# Designing a minibinder against a cupin domain protein

The target is a cupin domain-containing protein from the Bacteroidota/Chlorobiota group.

Target sequence: MSKTAEYWINSLALKPHPEGGYYREVYRSEEELKQHSLPLRYAGDRAFATSIFFLLKNNQISAFHRIQSDETWHCYAGVTLELFVLQTDGSLAHLLLGSQVERGEYLQVTIPRQHWFAARLVEQQGYALLGCTVAPGFHFDDFELANRKELIDRYPKHAEIISALTYD

Starting binder sequence: MSLEEQLLEVVRELVEVKNDPDKDEEEIEELEEEFEELAEQLEEEGVEAQMAMMRNRSTGTIQGILNLYYPGRNKQIRITYPKEKQ

Backbone model:
């Protein structure tokens, strides 16, 4: 019998994430890159890398957001998750994260810095457990949650999926 | 009061307790348990509720977030307390 979302939330001590779902930071490098050694977009020092467990269940979403670093998502358990990435040319990339590689699912996907991206379960039922690694490491100053109206104004061709993956 | 309104009131109380310099850990635990009980009742109606806490950048104080996920409509609502500035 497969494990439940509640099993993972309790066993891994996951906490609610402000963007949606559950998480816990499990790694933050002790060493830091000083701001002057980082690209100008960073507002301060950054850890070399950070990594979290992340879990979505049922109708929960990871709402459209972006950060200043690349973020790699790793599939660990559960059902297929879909990722949507708004590209700089205005197109929408759509990727499936899961273990059925023969069906075109990816075990691992890297979202490039400064791209708006969102995720949900394909079937909106069950759960997906993932690892998310950010390098240079995550910092609150880099995080931006999308405003629905503003994001639709910038990507009007994708209004339907943006509405589905932002908060009202 | 609806279950959603009761959940929001618990979030408001939690925020106030967590921002109190003399915060009462027992009261925090009781409010977290109350949230879970109300959220379970709401889930029986098909609506998921999730509470999260974050520190407001500009004030340095704790904000509470209530996310509500409604089935079959692909609709989700986010309520923040205290309300965002501007």
């Amino acid at each position: 019998m497969s494990k439940t979302a509640e099993y993972w939330i309790n066993s891994l001590a996951l906490k609610p994430h402000p963007e949606g779902g559950y998480y816990r930071e499990v790694y933050r490098s002790e060493e830091e890159l000083k701001q002057h050694s980082l690209p100008l977009r960073y507002a301060g020092d950054r850890a070399f890398a950070t990594s979290i467990f992340f879990l979505l269940k049922n109708n929960q979403i990871s709402a459209f957001h972006r950060i200043q670093s690349d973020e790699t998502w790793h599939c660990y358990a559960g059902v297929t998750l879909e990722l949507f990435v708004l590209q700089t040319d205005g197109s929408l990339a759509h990727l499936l994260l899961g273990s059925q590689v023969e069906r075109g699912e990816y075990l691992q996907v890297t979202i490039p810095r400064q791209h708006w991206f969102a995720a949900r379960l394909v079937e909106q039922q069950g759960y997906a457990l993932l690892g998310c690694t950010v390098a240079p490491g995550f910092h609150f100053d880099d995080f931006e949650l999308a405003n629905r109206k503003e994001l639709i104004d910038r990507y009007p061709k994708h209004a339907e999926i943006i509405s589905a993956l932002t908060y009202d | 009061m609806s279950l959603e309104e009761q959940l929001l009131e618990v979030v408001r109380e939690l925020v106030e307790v967590k921002n109190d310099p003399d915060k009462d850990e027992e009261e925090i635990e009781e409010l977290e348990e109350e949230f879970e009980e109300l959220a379970e009742q709401l889930e029986e109606e098909g609506v998921e509720a999730q509470m999260a806490m974050m520190r407001n950048r500009s004030t340095g104080t704790i904000q509470g977030i209530l996310n509500l996920y409604y089935p079959g409509r692909n609709k989700q609502i986010r309520i923040t307390y205290p309300k965002e500035k501007q």

Every structure and effect described here is a prediction, and none rests on a binding measurement.

## The edges of the binder's sheet

The binder change E48F was predicted to weaken binding greatly. E48, on the first strand, had hydrogen-bonded to the backbone of target N59. Phenylalanine cannot make that bond, and the mutant had no reliable placement on the target.

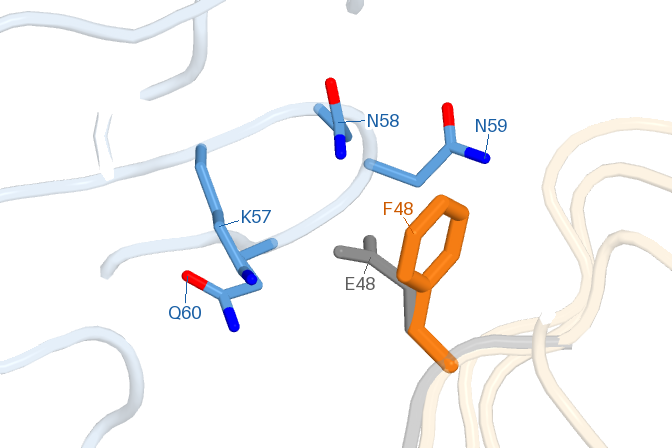
E48F overlaid on the earlier pose near target N59 and Q60, with the old side chain gray, the new one orange and target residues blue. Here and below, any dashes link polar atoms that lie close in one sampled model; the text goes by what most predictions agree on, which may be fewer bonds.

A52L + R78D weakened predicted binding. A52, on the first strand, had rested against target P16. R78, on the third, had hydrogen-bonded to the backbone of target P18 and touched L145 and Y167. The pose became uncertain, and either leucine's bulk or the reversed charge could have been responsible.

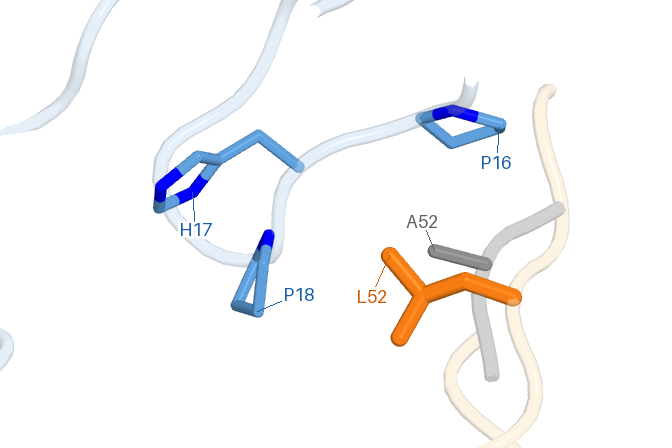
A52L beside target P16, H17 and P18.

N74Q, on the third strand, was also predicted to weaken binding. N74 had touched target A164. The longer glutamine reached target I61 and Y167 and hydrogen-bonded to the backbones of A164, T166 and D168. However, binder Q76 lost its hold on I61, A164 and T166, so much of the apparent gain merely replaced what a neighbor had supplied.

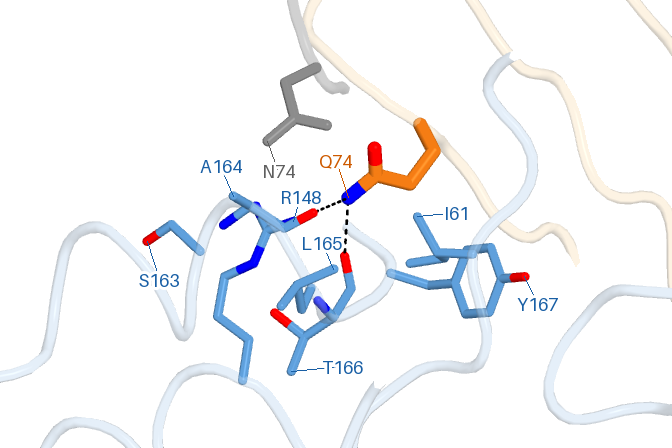
N74Q near target I61, A164, T166 and Y167, with the old binder overlaid on the new pose.

With Q50R + R78K, predicted binding fell sharply. Q50, on the first strand, had lain against target P16 and hydrogen-bonded to the backbone of G21. Lysine kept R78's charge but lacked its broad, flat tip. No dependable pose emerged to show which change mattered.

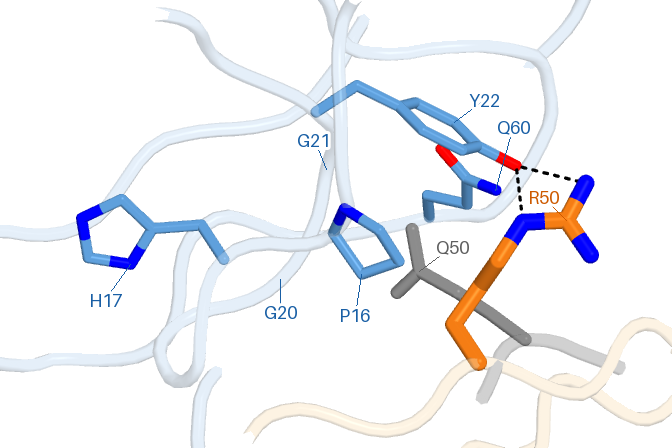
Q50R near target P16, G21 and Y22.

E48V + Q76R was predicted to bind far more weakly. Valine could not keep the bond to target N59, while arginine replaced a glutamine that had touched target I61 and Y167 and bonded to the backbone at A164, T166 and D168. Either could have caused the uncertain docking.

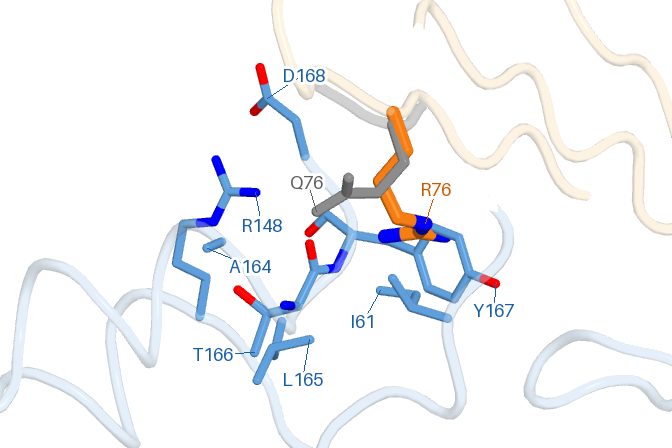
Q76R overlaid on the earlier pose near target I61, A164, T166 and Y167.

A large predicted loss also followed E48D + R78F, again without a trustworthy pose. Aspartate kept the charge with a shorter reach toward target N59, and phenylalanine could not copy arginine's hydrogen bond to target P18. Their effects could not be separated.

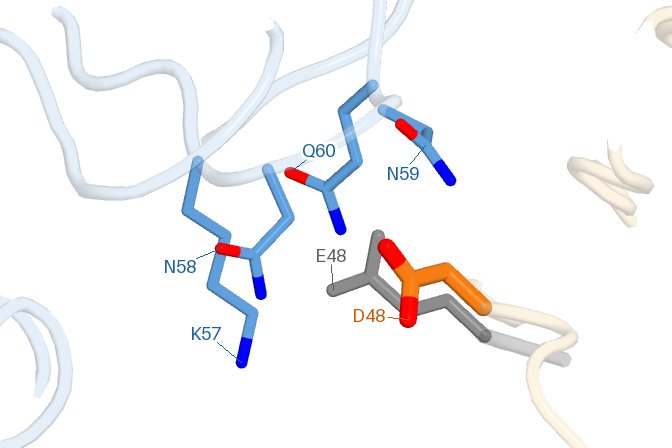
E48D beside target N59 and Q60.

E48H alone greatly weakened predicted binding and left the placement unresolved. Histidine can form hydrogen bonds, so polarity alone was evidently not enough near target N59. Glutamate's reach or charge may have mattered.

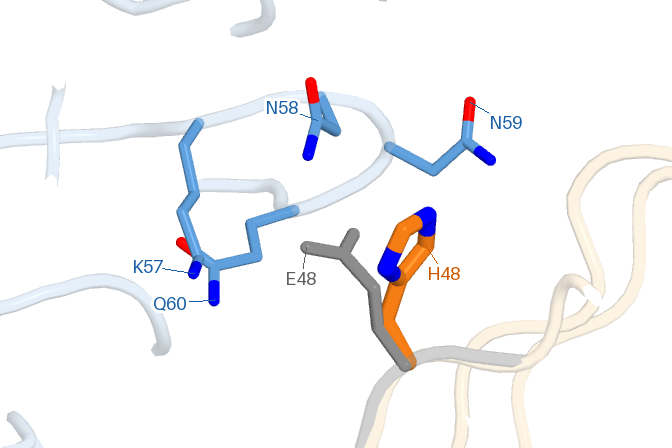
E48H overlaid on the earlier pose near target N59 and Q60.

R78W was predicted to weaken binding severely. Tryptophan offered plenty of surface for target L145 and Y167, but no convincing complex formed. The rigid ring may have been unable to reproduce arginine's bond to the P18 backbone. The starting sequence remained the working design.

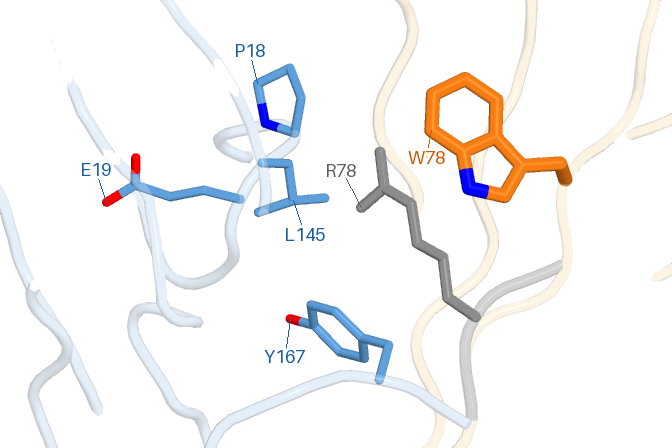
R78W overlaid on the earlier pose near target P18, L145 and Y167.

## The middle strand and its surroundings

I65W strengthened predicted binding and became the working design. On the second strand, isoleucine had touched target P18, whereas tryptophan spanned P18 and F140. A broad aromatic face plausibly suited those nonpolar rings.

The pose also shifted. Binder A52 gained target H17 and P18, and binder M54 gained H17. Meanwhile, binder R57, Y69 and Q76 lost touch with target F140, N59 and I61, respectively, so later mutants started from a rearranged interface.

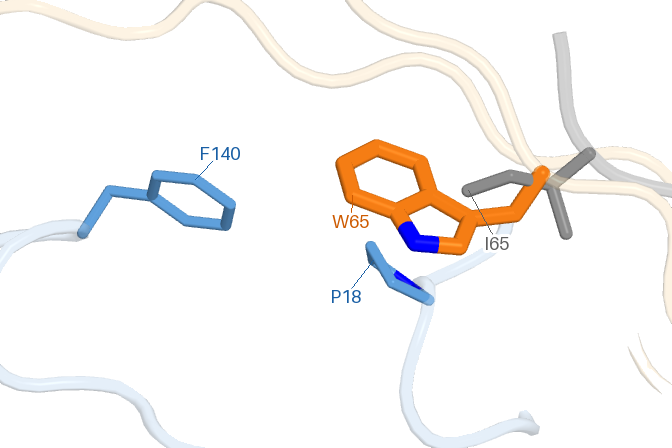
I65W with target P18 and F140.

N67D was predicted to weaken binding drastically. N67, also on the second strand, had touched and hydrogen-bonded to target Y167. Aspartate is nearly the same shape, but adds a negative charge and cannot donate a hydrogen bond. Either difference might explain why the mutant could not be placed with confidence.

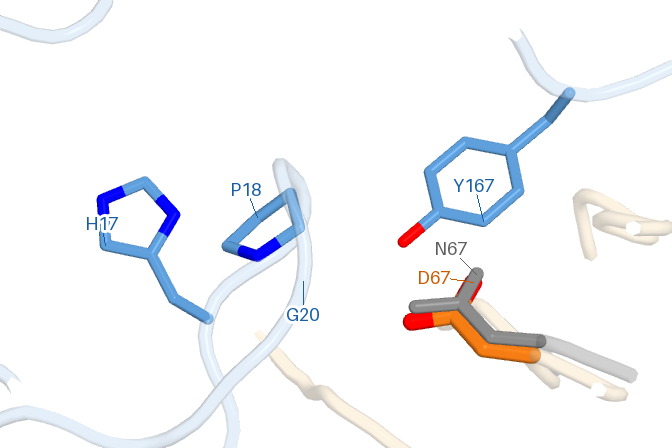
N67D near target P18 and Y167.

Predicted binding dropped steeply with W65M. Methionine still touched target P18 but no longer reached F140. Binder A52 and M54 lost target H17, and binder S58 lost a hydrogen bond to target D141, although binder Y69 regained target N59. This supported the idea that position 65 needed to span P18 and F140.

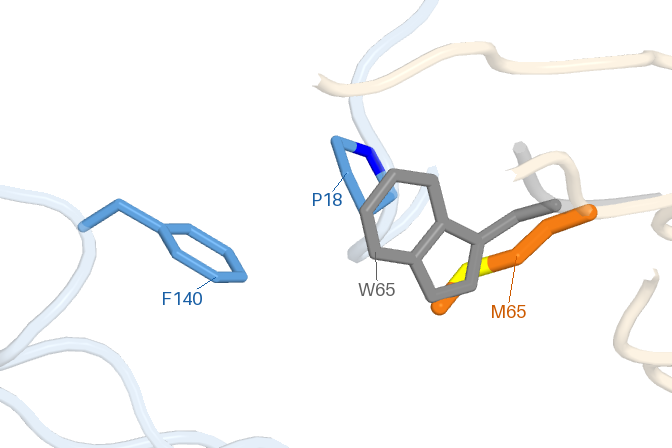
W65M with target P18 and F140.

S58K + Y69K left predicted binding about the same and was not kept. In a binder loop, K58 turned serine's hydrogen bond with target D141 into a salt bridge. On the second strand, K69 traded tyrosine's contacts with target Q60 and Y167 for contact with N59, including a bond to its backbone. Binder E48 lost target Q60, while Q76 gained a backbone bond to target D168. Gains and losses may have balanced.

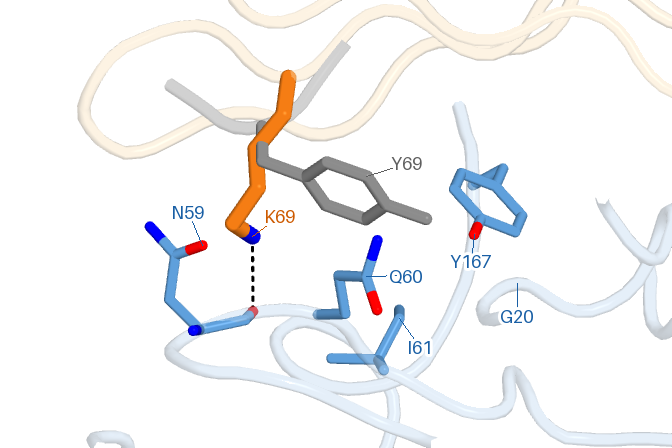
Y69K near target N59, Q60 and Y167.

## Across the sheet, from target I61 to F140

N74L was predicted to strengthen binding greatly and joined W65 in the working design. Leucine gave up asparagine's hydrogen bond to the backbone of target A164, kept the contacts with Y167 and D168, and added I61. Binder Q76 also gained a backbone bond to target D168.

A nonpolar side chain probably suited the surface formed by target I61 and Y167. Glutamine had reached both in the earlier pose, but it was polar and did so as Q76 lost contacts.

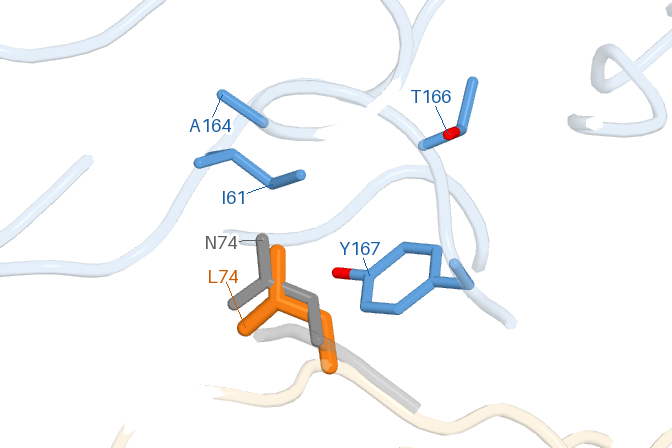
N74L near target I61, A164 and Y167.

M54N + Q76V caused a large predicted loss of binding, with no reliable pose. M54, on the first strand, had nestled among target H17, P18, F138 and F140, a ring-lined patch probably ill suited to a short polar residue. Valine removed Q76's side-chain bond to the backbone of target P18. Either change could have done the damage.

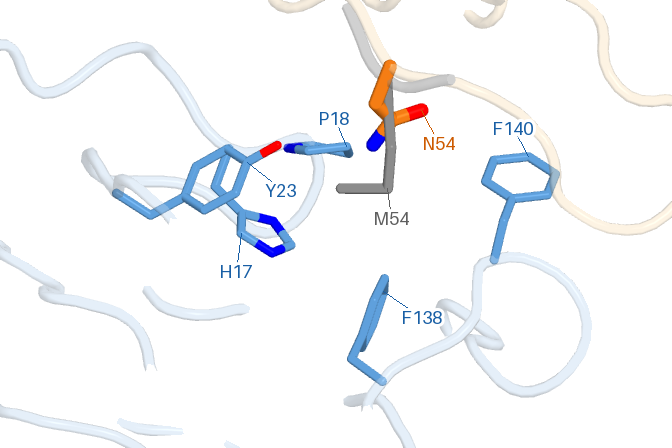
M54N overlaid on the earlier pose near target H17, P18, F138 and F140.

Q50W made predicted binding much weaker. Tryptophan touched target P16, H17 and G20, but gave up glutamine's hydrogen bond to Y22. Bonds from binder E48 to target Q60 and from binder N67 to the target P18 backbone disappeared too. The extra surface apparently did not repay those losses.

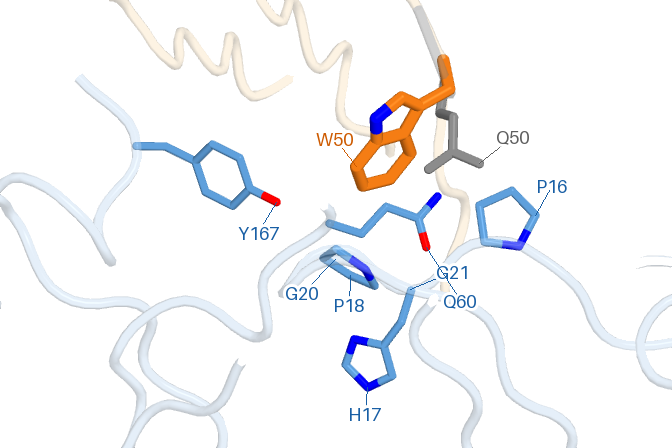
Q50W near target P16, H17 and G20.

M54K was predicted to weaken binding heavily, and its docking was uncertain. Lysine is long and flexible like methionine, but would bring a charge among target H17, P18, F138 and F140. This single change suggested that the patch favored a nonpolar partner.

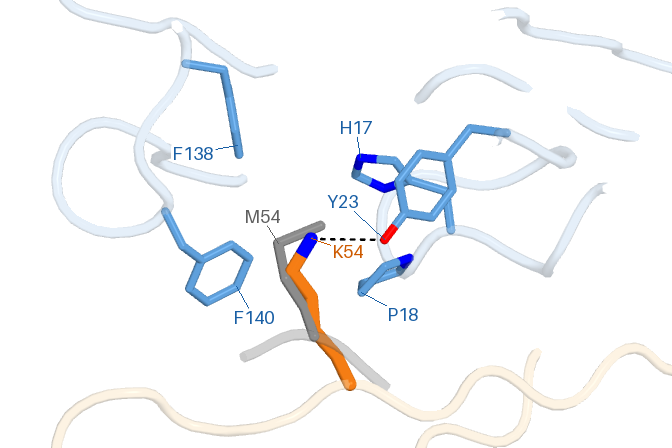
M54K near target H17, P18, F138 and F140.

## Along target Y167 and N59

N67I weakened predicted binding. Isoleucine still touched target Y167 but could not make asparagine's bond to the P18 backbone. Binder Y69 lost target Y167 and binder E48 lost its bond to target Q60, though M54 gained target Y23. Together with N67D, this pointed to a need for a neutral hydrogen-bond donor.

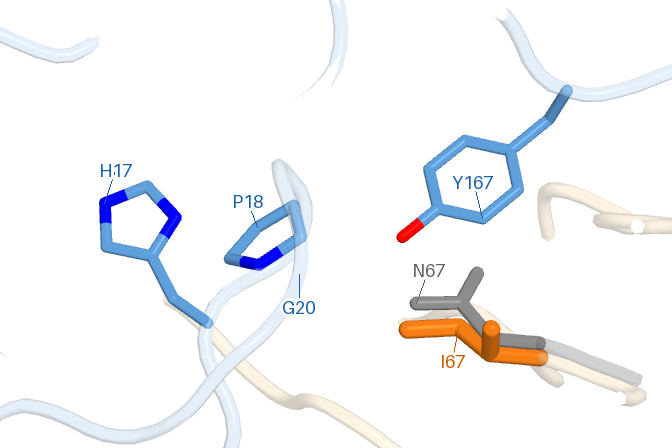
N67I near target P18 and Y167.

Y69R + R78K was predicted to strengthen binding, and both changes were kept. R69 left tyrosine's partner, target Y167, to lie against N59 and hydrogen-bond to its backbone. Binder E48 lost its bond to target Q60. Position 78 had no lasting target contact before or after, which may be why it now tolerated a change.

The new contacts came from R69, but neither change was tested alone. K69 had made similar contacts in another pair without a net gain, so contacts did not fully explain the result.

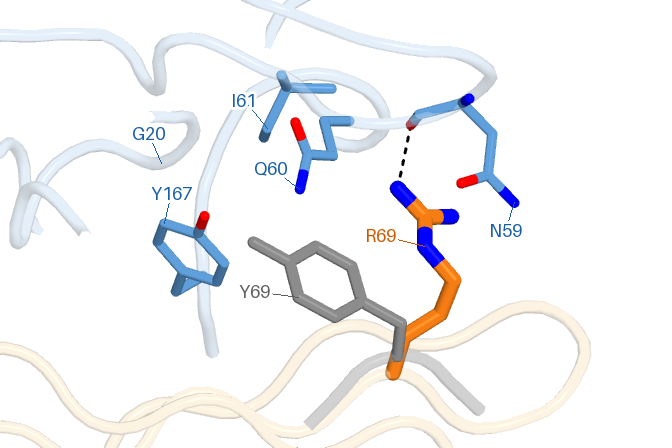
Y69R near target N59, Q60 and Y167.

## What this target wants

The best design carried I65W + Y69R + N74L + R78K. It had a confidently modelled interface and was predicted to bind far more strongly than the start.

Final binder sequence: MSLEEQLLEVVRELVEVKNDPDKDEEEIEELEEEFEELAEQLEEEGVEAQMAMMRNRSTGTIQGWLNLRYPGRLKQIKITYPKEKQ

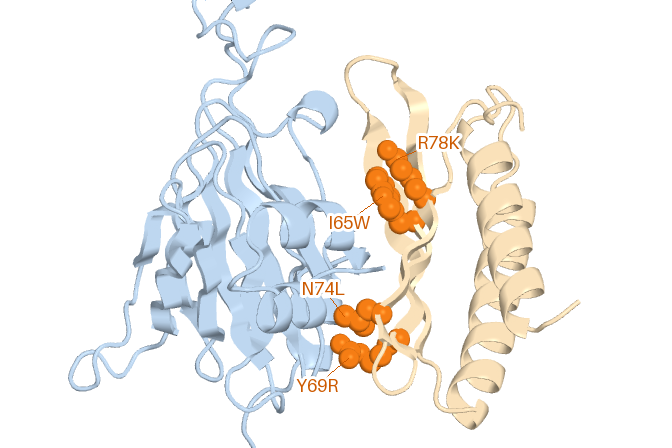
The final complex, with the target pale blue, the binder pale orange and side chains that differ from the start as orange spheres.

The predictions favor nonpolar cover for two target patches. Binder M54 and a large aromatic at 65 covered the patch around P18 and F140, with A52 lying along target P16 to P18. Binder L74 covered the one formed by I61 and Y167.

Between and beside these patches, they favor neutral polar side chains: binder Q50 bonding to target Y22, and binder N67 and Q76 bonding to the P18 backbone. Binder residues 74 and 76 also made backbone bonds with target D168. At the edges, binder R69 reached target N59, R57 formed a salt bridge with target E25 despite nearby R28, and S58 bonded to target H139 and D141.

The predictions argue against lysine at binder position 54, tryptophan at 50, smaller side chains at 65, and acidic or nonpolar replacements at 67. Every mutant altering E48 or R78 fared worse in the starting pose, yet neither position held a steady contact in the final one, so their roles are worth rechecking whenever the binder shifts.